Target, a 2EXR domain-containing protein from Eurotiomycetidae: MAVFHLFPYLPFELRARIWELTVEPRTVEVVHYKNVNTHLLHVVSPTPVPPILQACHEVRTQKALYQKAFTLGSEPRYVWVNFEIDMISIGDTVIDLFKPEQQLIRRLTIEEEYSDYFFYSKSRDLYDFCNVEEIHVICRGGLQDWKVDWENIYWPCPKTNLKLIDKETGQGFTGEELDSMWKWPDEESTSE

Starting nanobody: QVQLQESGGGLVQAGGSLRLSCAASGRTSSLYRMGWFRQAPGKEREFVATVRWSTGRIVYADFVKGRFTLSRDNAKNMVYLQMNSLKPEDTAVYYCGADTAPKRPPPIDNIDYWGQGTQVTVSS

Modelled complex:
């Protein structure tokens, strides 16, 4: 790849525009790091830092592009995040363990197996994600048990922005798409 | 309509055991799901365990960690919760809940039937 040797000599307005055009959405995975007594030490991310943050002081000081977040724990560290565009993946971690950042997250991925426990208890932790615009659920154990029940769960975003993704196949569907693909097992006598 | 009656609560020391029972009566022919929920002072009611009547599938909350065992007697329309290795944080009113529709679970506020609750107190 050719190196753009004239970049430092461009006016600030052009450099800022170039930075804005090079920012791309990432999925940022975040994980709690705890000691042997289950005390939270800090949050880590195995997701690579965007190369532009490593190469350019100017980008690191422009909070409009990336900010330091997830500074939880007794020995806090940080993760670089653009909350406007990045998808935050908390995996199968307990949903309520990210309370400081809950208000900042706009795109959320969780990993779950559908169950009465998720329906009645864990899904309530989504209530605090007040700015989420899009949610992906990585579904362990397949999609069948999510049919119809997805509609009765509180989602922090419009239901059209929910995607249910089979962990094994990687295929993703909206709740309505999922319901249209199979009959509900107990609904064969329903006449409408 | 279905009526639920809990029994078996009480005071026990940490590390002890209790067995809760819930009997369903009335129009029980359409029981779909039955189980246990609990509410500690100052907290919202939370899921503990349920069984699906037709399949026998049992689901537990994560905090149970093998300490509690749900079982059922279909002939008597009863559900039992064996609670072992009890901790002070298990102190709560334990409610039996049931659904009679074979469709899907309602939100916790709209579960079809509740028992009166039975107090479990675990002293340290």
């Amino acid at each position: 790849m050719a190196v753009f040797h004239l970049f430092p000599y461009l006016p600030f307005e052009l450099r800022a525009r170039i930075w804005e055009l090079t920012v791309e959405p990432r999925t940022v995975e975040v994980v709690h790091y705890k000691n042997v007594n289950t005390h939270l030490l800090h949050v880590v991310s195995p997701t690579p830092v965007p190369p532009i943050l490593q190469a350019c002081h100017e980008v690191r000081t422009q909070k409009a592009l990336y900010q330091k977040a997830f500074t939880l724990g007794s020995e806090p560290r940080y993760v670089w995040v653009n909350f406007e565009i990045d998808m935050i993946s908390i995996g199968d971690t307990v949903i309520d363990l990210f309370k400081p950042e809950q208000q900042l997250i706009r795109r959320l991925t969780i990993e779950e197996e559908y169950s009465d426990y998720f329906f009645y208890s864990k899904s309530r932790d989504l209530y605090d994600f007040c700015n989420v615009e899009e949610i992906h659920v990585i579904c362990r154990g397949g999609l069948q048990d999510w049919k119809v029940d997805w509609e009765n769960i509180y989602w922090p975003c419009p239901k059209t922005n929910l995607k249910l993704i089979d962990k094994e196949t990687g295929q993703g569907f909206t709740g309505e798409e999922l319901d249209s693909m199979w009959k509900w097992p107990d609904e064969e006598s329903t006449s409408e | 309509q279905v009526q639920l009656q809990e029994s078996g609560g009480g005071l026990v020391q940490a590390g002890g055991s209790l067995r809760l029972s819930c009997a369903a009566s009335g129009r029980t022919s359409s029981l779909y799901r039955m189980g246990w929920f609990r509410q500690a002072p100052g907290k919202e009611r939370e899921f503990v365990a349920t069984v699906r009547w037709s399949t026998g599938r049992i689901v537990y909350a994560d905090f149970v960690k093998g300490r509690f065992t749900l079982s059922r007697d279909n002939a008597k329309n009863m559900v039992y919760l064996q609670m072992n290795s009890l901790k002070p944080e298990d102190t709560a009113v334990y409610y039996c809940g049931a659904d009679t529709a074979p469709k899907r679970p309602p939100p916790i506020d709209n579960i079809d039937y509740w028992g009166q609750g039975t107090q479990v107190t675990v002293s340290s």

The site centered on a helical stretch of the target carrying the acidic D116 and the aromatic Y117 and Y120. In the nanobody, R33 (CDR1) and R52 (CDR2) formed salt bridges with D116, R57 (CDR2) paired with the target's D145, and framework F47 lay against D116 and both tyrosines. Numbering is sequential along each chain rather than by an antibody scheme; here, residues numbered up to 111 are the nanobody's and higher ones are the target's.

All structures and binding effects here were computed, and none was measured in a laboratory. Each mutant was compared with its parent, the best design up to that point.

The first mutant was P106->L + I111->F, both in CDR3. P106 had no steady contact, while I111 rested on the target's Y120. Taken as a pair, the substitutions were predicted to disfavor binding. The mutant could not be placed reliably, so whether either larger side chain crowded the interface was unclear.

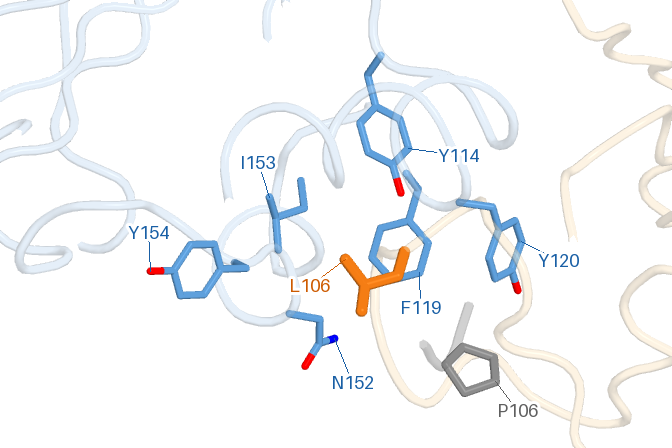
P106->L on the parent's pose near the target's F119, Y120, N152 and Y154, with the old side chain gray, the new one orange and target residues blue. Dashes in these pictures mark polar contacts in a single prediction; only those that persist from model to model count as bonds in the text.

K103->T replaced a CDR3 lysine that made no lasting contact. By the model's reckoning, this mutant bound about as well as the parent, which was retained. Its pose was uncertain, but the lysine seemed to contribute little.

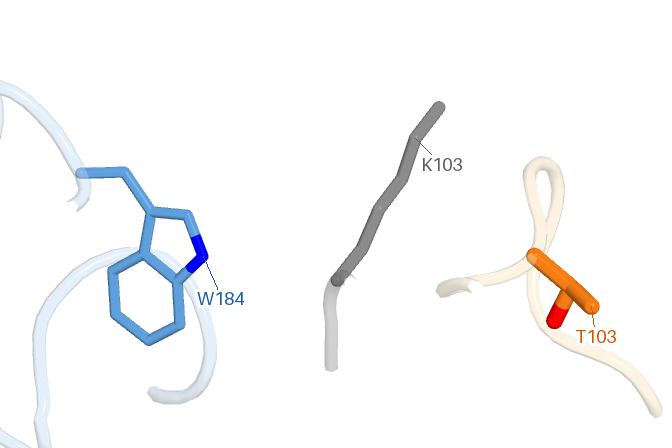
K103->T on the parent's pose, with the target's W184.

V59->A + P105->R + P106->G spanned CDR2 and CDR3. V59 lay against the target's S115, P105 grazed N152, and P106 had no regular partner. The model said the set greatly strengthened the interface, and it became the parent. A59 packed on D116, R105 made a backbone hydrogen bond to N152, and G106 brushed N152 and Y154. A smaller residue at 59 may have allowed a closer approach, and losing two prolines may have freed the loop, but these effects were not separated.

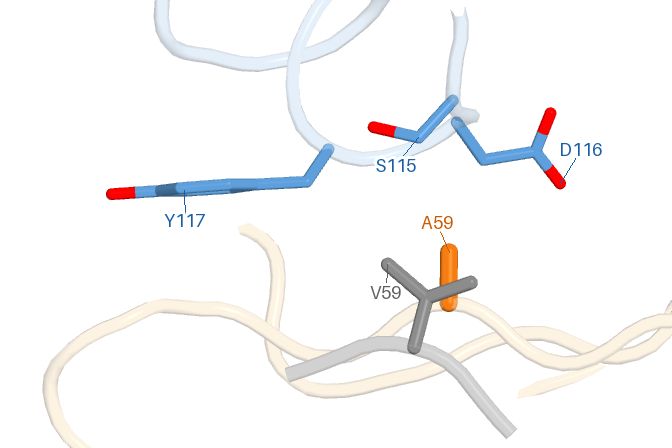
V59->A with the target's S115, D116 and Y117.

I111->L altered the CDR3 residue resting on Y120. Taken on its own, it appeared binding-neutral in the prediction and was not kept. Leucine, a similarly sized hydrophobe, covered the same ring, although R33 and N110 lost their packing on the target's F119.

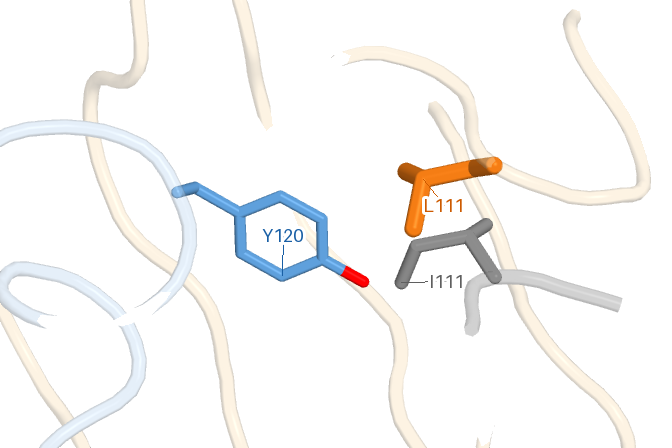
I111->L with the target's Y120.

A59->R + P107->Y + N110->W came next. A59 sat against D116, while in CDR3, P107 touched F119 and Y154 and N110 touched F119. By the model's reckoning, this mutant was a far weaker binder than the parent. No dependable pose emerged; enlarging three residues already in contact may have overfilled the interface.

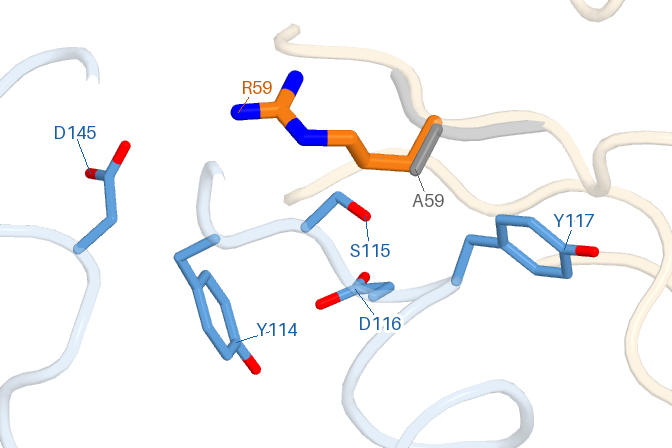
A59->R on the parent's pose, with the target's S115, D116, Y117 and D145.

R105->G + G106->P + N110->A changed CDR3 where R105 made its backbone bond to N152, G106 skimmed N152 and Y154, and N110 met F119. The model said the interface was about as strong as before, and the parent stayed. G105 and P106 only grazed N152, while A110 still packed on F119. This hinted that the earlier gain owed something to A59, which remained in place.

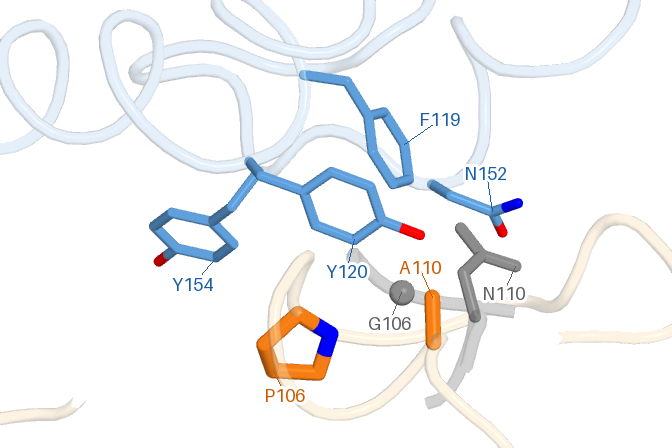
N110->A and G106->P with the target's F119, Y120, N152 and Y154.

R52->K + T55->I + N110->D combined two CDR2 substitutions with one in CDR3. R52 bridged the target's D116 and D149, T55 had no steady contact, and N110 packed on F119. Taken together, they were predicted to be binding-neutral and were not adopted. In a shifted pose, K52 kept both salt bridges, I55 brushed D145, and D110 hydrogen-bonded to Y154. Preserving the positive charge at 52 probably helped the binding hold.

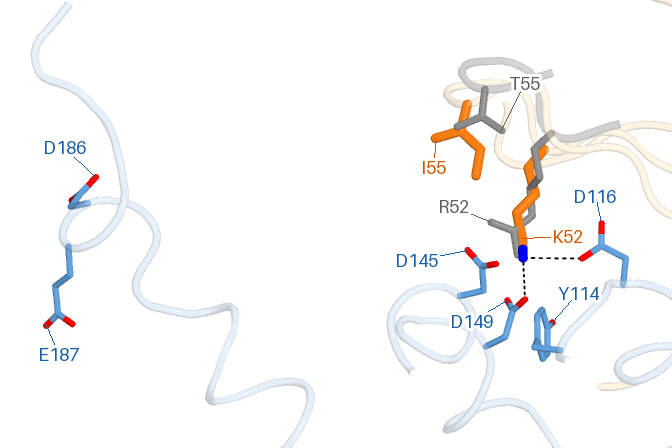
R52->K and T55->I with the target's Y114, D116, D145 and D149.

R33->N replaced a CDR1 arginine that bridged D116 and D149, packed on F119 and Y120, and hydrogen-bonded to Y120. By the model's reckoning, the mutant bound far more weakly than the parent. Of those contacts, asparagine kept only the hydrogen bond. The short polar side chain apparently offered too little in exchange for the lost charge and packing.

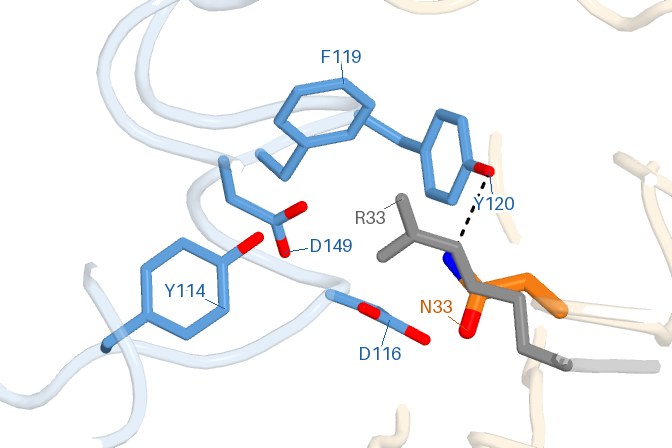
R33->N with the target's D116, F119, Y120 and D149.

S29->V + T50->A + R52->K involved S29 in CDR1, which had no steady contact, T50 in CDR2, which hydrogen-bonded to D116, and the bridging R52. The model said the set weakened the interface. V29 found no partner, A50 merely packed on D116, and K52 paired only with D149. Since lysine had been tolerated before, losing the hydrogen bond and the salt bridge to D116 together was a plausible cause.

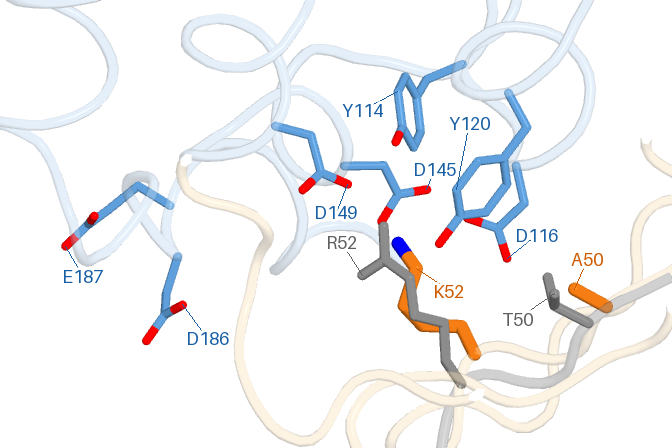
R52->K and T50->A with the target's D116, Y120, D145 and D149.

R33->V + N110->D revisited the arginine engaging D116, D149, F119 and Y120, along with the asparagine on F119. Taken as a pair, they were predicted to favor binding, and the mutant became the parent. The pose shifted: V33 packed on Y120, D110 had no steady contact, and F47 reached the target's S121, while framework F37 left Y120 and T50 lost its hydrogen bond. Arginine at 33 was thus replaceable. Hydrophobic valine may have suited the tyrosine better than asparagine had, though the shift and the second substitution prevented firm credit.

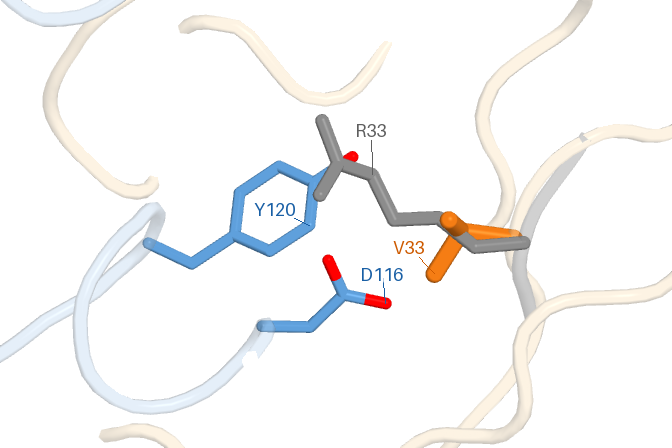
R33->V with the target's D116 and Y120, the old binder laid onto the new pose.

R52->H + D99->L + R105->A changed the arginine bridging D116 and D149, a CDR3 aspartate hydrogen-bonded to Y120, and an arginine skimming F119 and N152. By the model's reckoning, this was a far weaker binder than the parent. Its placement was unresolved, but mostly neutral histidine would be a poor partner for the aspartates, and leucine's side chain cannot hydrogen-bond.

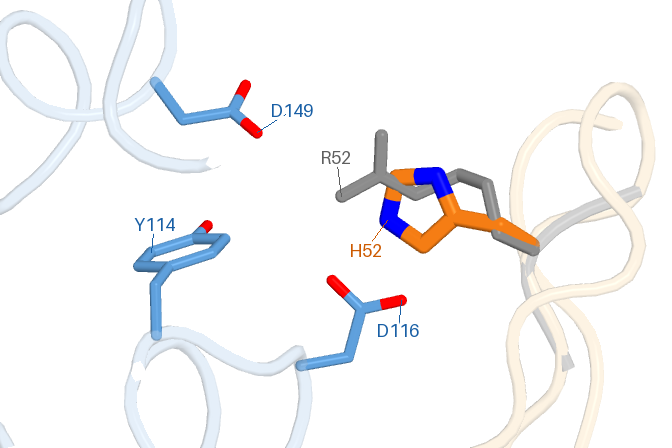
R52->H on the parent's pose, with the target's Y114, D116 and D149.

In T50->D + D99->K + R104->G, the old threonine lightly touched D116, D99 bonded to Y120, and R104 in CDR3 grazed F119 and N152. The model said the set severely weakened the interface. No reliable pose was found. An acid beside D116, a charge reversal at 99 and the loss of an arginine were all possible causes.

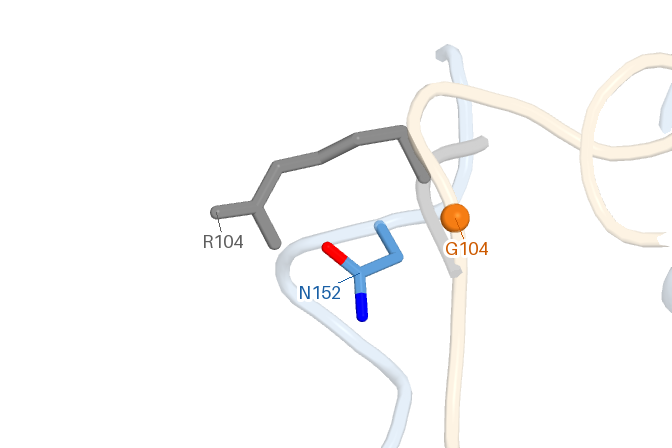
R104->G with the target's N152.

P107->R replaced a CDR3 proline that now lay against the target's R124 and Y127. Taken on its own, it was predicted to favor binding and was carried forward. R107 packed on Y154, as did R105, while D110 hydrogen-bonded to that tyrosine and I108 settled on Y120. Arginine lies well against aromatic rings, and removing the proline probably let the loop rearrange around Y154.

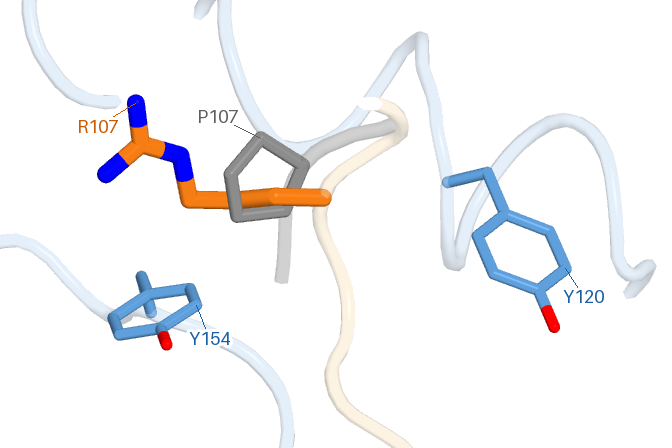
P107->R with the target's Y120 and Y154, the old binder laid onto the new pose.

R105->Q changed a residue that both packed on and hydrogen-bonded to Y154. By the model's reckoning, the mutant was about as good a binder as the parent, which stayed. Glutamine kept the hydrogen bond, and framework D62 gained one to Y117, suggesting that a positive charge at 105 was unnecessary.

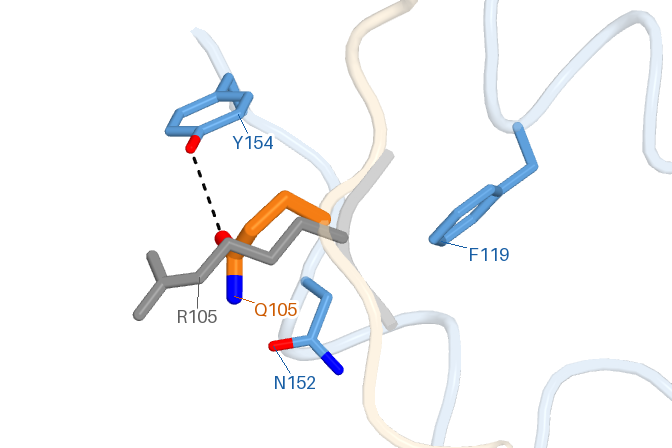
R105->Q with the target's F119, N152 and Y154.

K103->Y + G106->I altered a lysine with no steady contact and a glycine whose backbone now bonded to that of N152. The model said the pair greatly weakened the interface. Neither new residue held a contact, and the pose shifted. R104 lost its hold on D116 and F119, and framework E44 lost its salt bridge with the target's R124, which D110 took up. Branched isoleucine may have prevented a loop shape that glycine allowed.

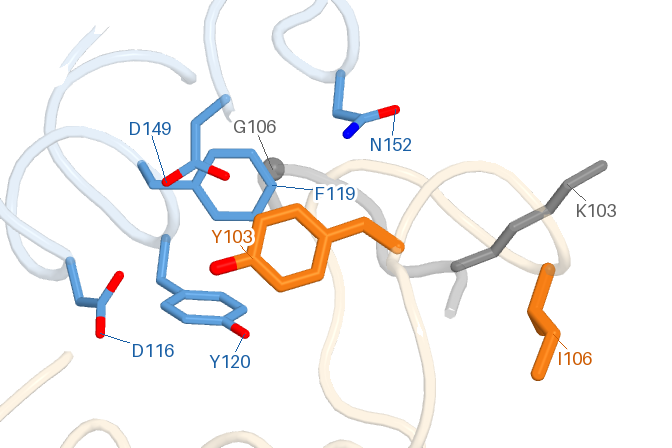
G106->I and K103->Y with the target's D116, F119, Y120, D149 and N152, the old binder laid onto the new pose.

R104->I + G106->F changed the same glycine and an arginine that, in this parent, bridged D116 and D149, packed on F119 and Y120, and hydrogen-bonded to Y120, much as R33 once had. Taken together, they were predicted to strongly disfavor binding. In a shifted pose, I104 touched N152 and F106 touched Y154, while R105, R107 and I108 lost their tyrosine packing. The new hydrophobic contacts seemingly could not replace the charged anchor and backbone bond.

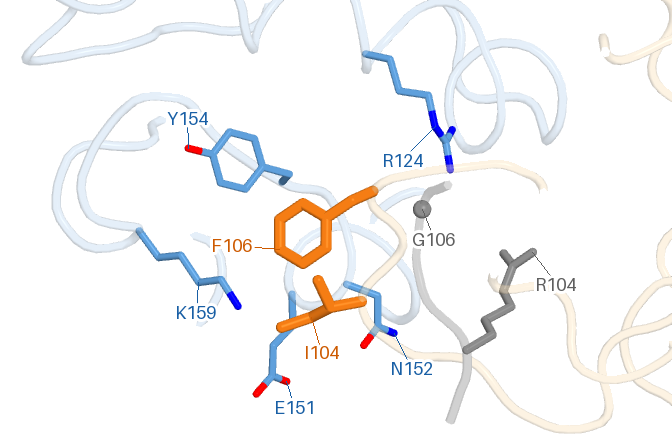
R104->I and G106->F with the target's R124, E151, N152 and Y154, the old binder laid onto the new pose.

R52->S + P102->H + R104->G replaced both arginines paired with D116 and D149, plus a CDR3 proline with no steady contact. By the model's reckoning, the mutant bound far more weakly than the parent. It had no trustworthy pose, plausibly because the acidic pair had lost its positive partners.

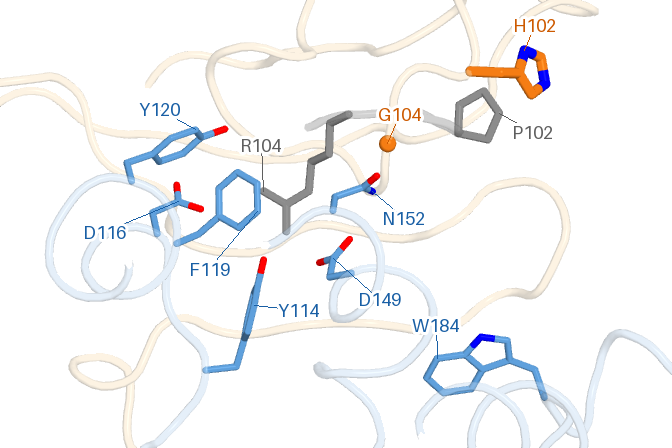
R104->G and P102->H on the parent's pose, with the target's D116, F119, Y120 and D149.

R105->Y + I108->R changed the CDR3 residues resting on Y154 and Y120, respectively. The model said the pair weakened the interface. The pose shifted, Y105 held no contact, and R108 lay against N152. R104 again let go of D116 and F119, and E44 of R124. Trading a hydrophobe on Y120 for a long charged residue may have unseated the loop, though Y105 could equally have contributed.

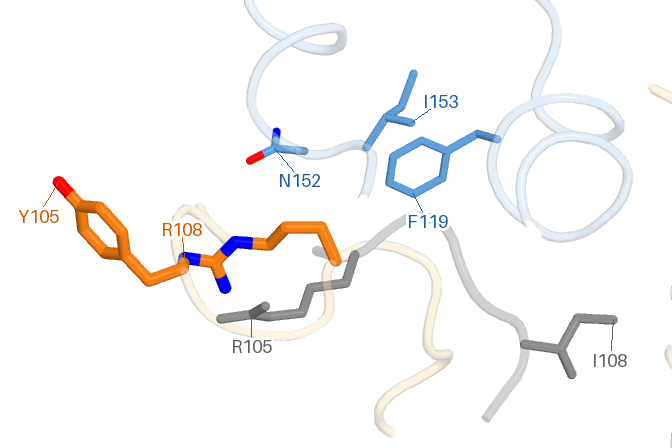
I108->R and R105->Y with the target's F119, N152 and I153, the old binder laid onto the new pose.

The best design overall carried R33->V + V59->A + P105->R + P106->G + P107->R + N110->D. It had a confidently modelled interface and was predicted to bind far better than the starting nanobody.

Its sequence: QVQLQESGGGLVQAGGSLRLSCAASGRTSSLYVMGWFRQAPGKEREFVATVRWSTGRIAYADFVKGRFTLSRDNAKNMVYLQMNSLKPEDTAVYYCGADTAPKRRGRIDDIDYWGQGTQVTVSS

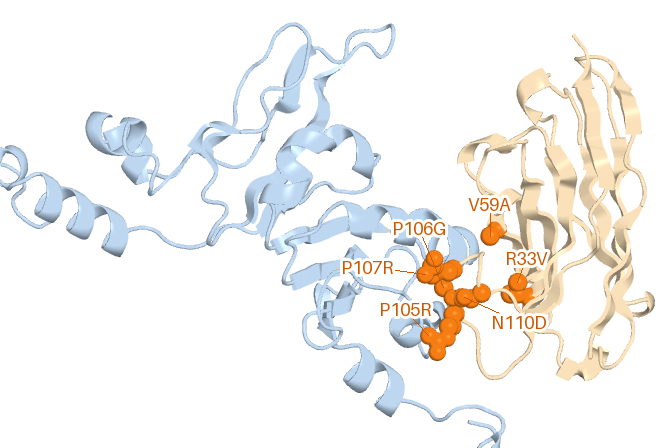
The final complex, with the target pale blue, the binder pale orange and the side chains that differ from the start as orange spheres.

For this target, the predictions favored positive side chains facing D116 and D149, supplied by the nanobody's R52 and R104, with R57 pairing with D145 and E44 with R124. They favored hydrophobic cover for the target's Y117 and Y120, from F47, A61, I108 and I111 (where leucine also served), along with a hydrogen bond from D99 to Y120. The target's Y154 suited R107 for packing, D110 for hydrogen bonding, and arginine or glutamine at 105. Small residues fitted best at 59, beside D116, and at 106, where glycine bonded to the backbone of N152.

The predictions disfavored asparagine in place of R33. They also disfavored mutants that removed the positive charge at 52 or 104, replaced D99, or put bulky side chains at 59 or 106, although each of those substitutions was seen only in combination with others.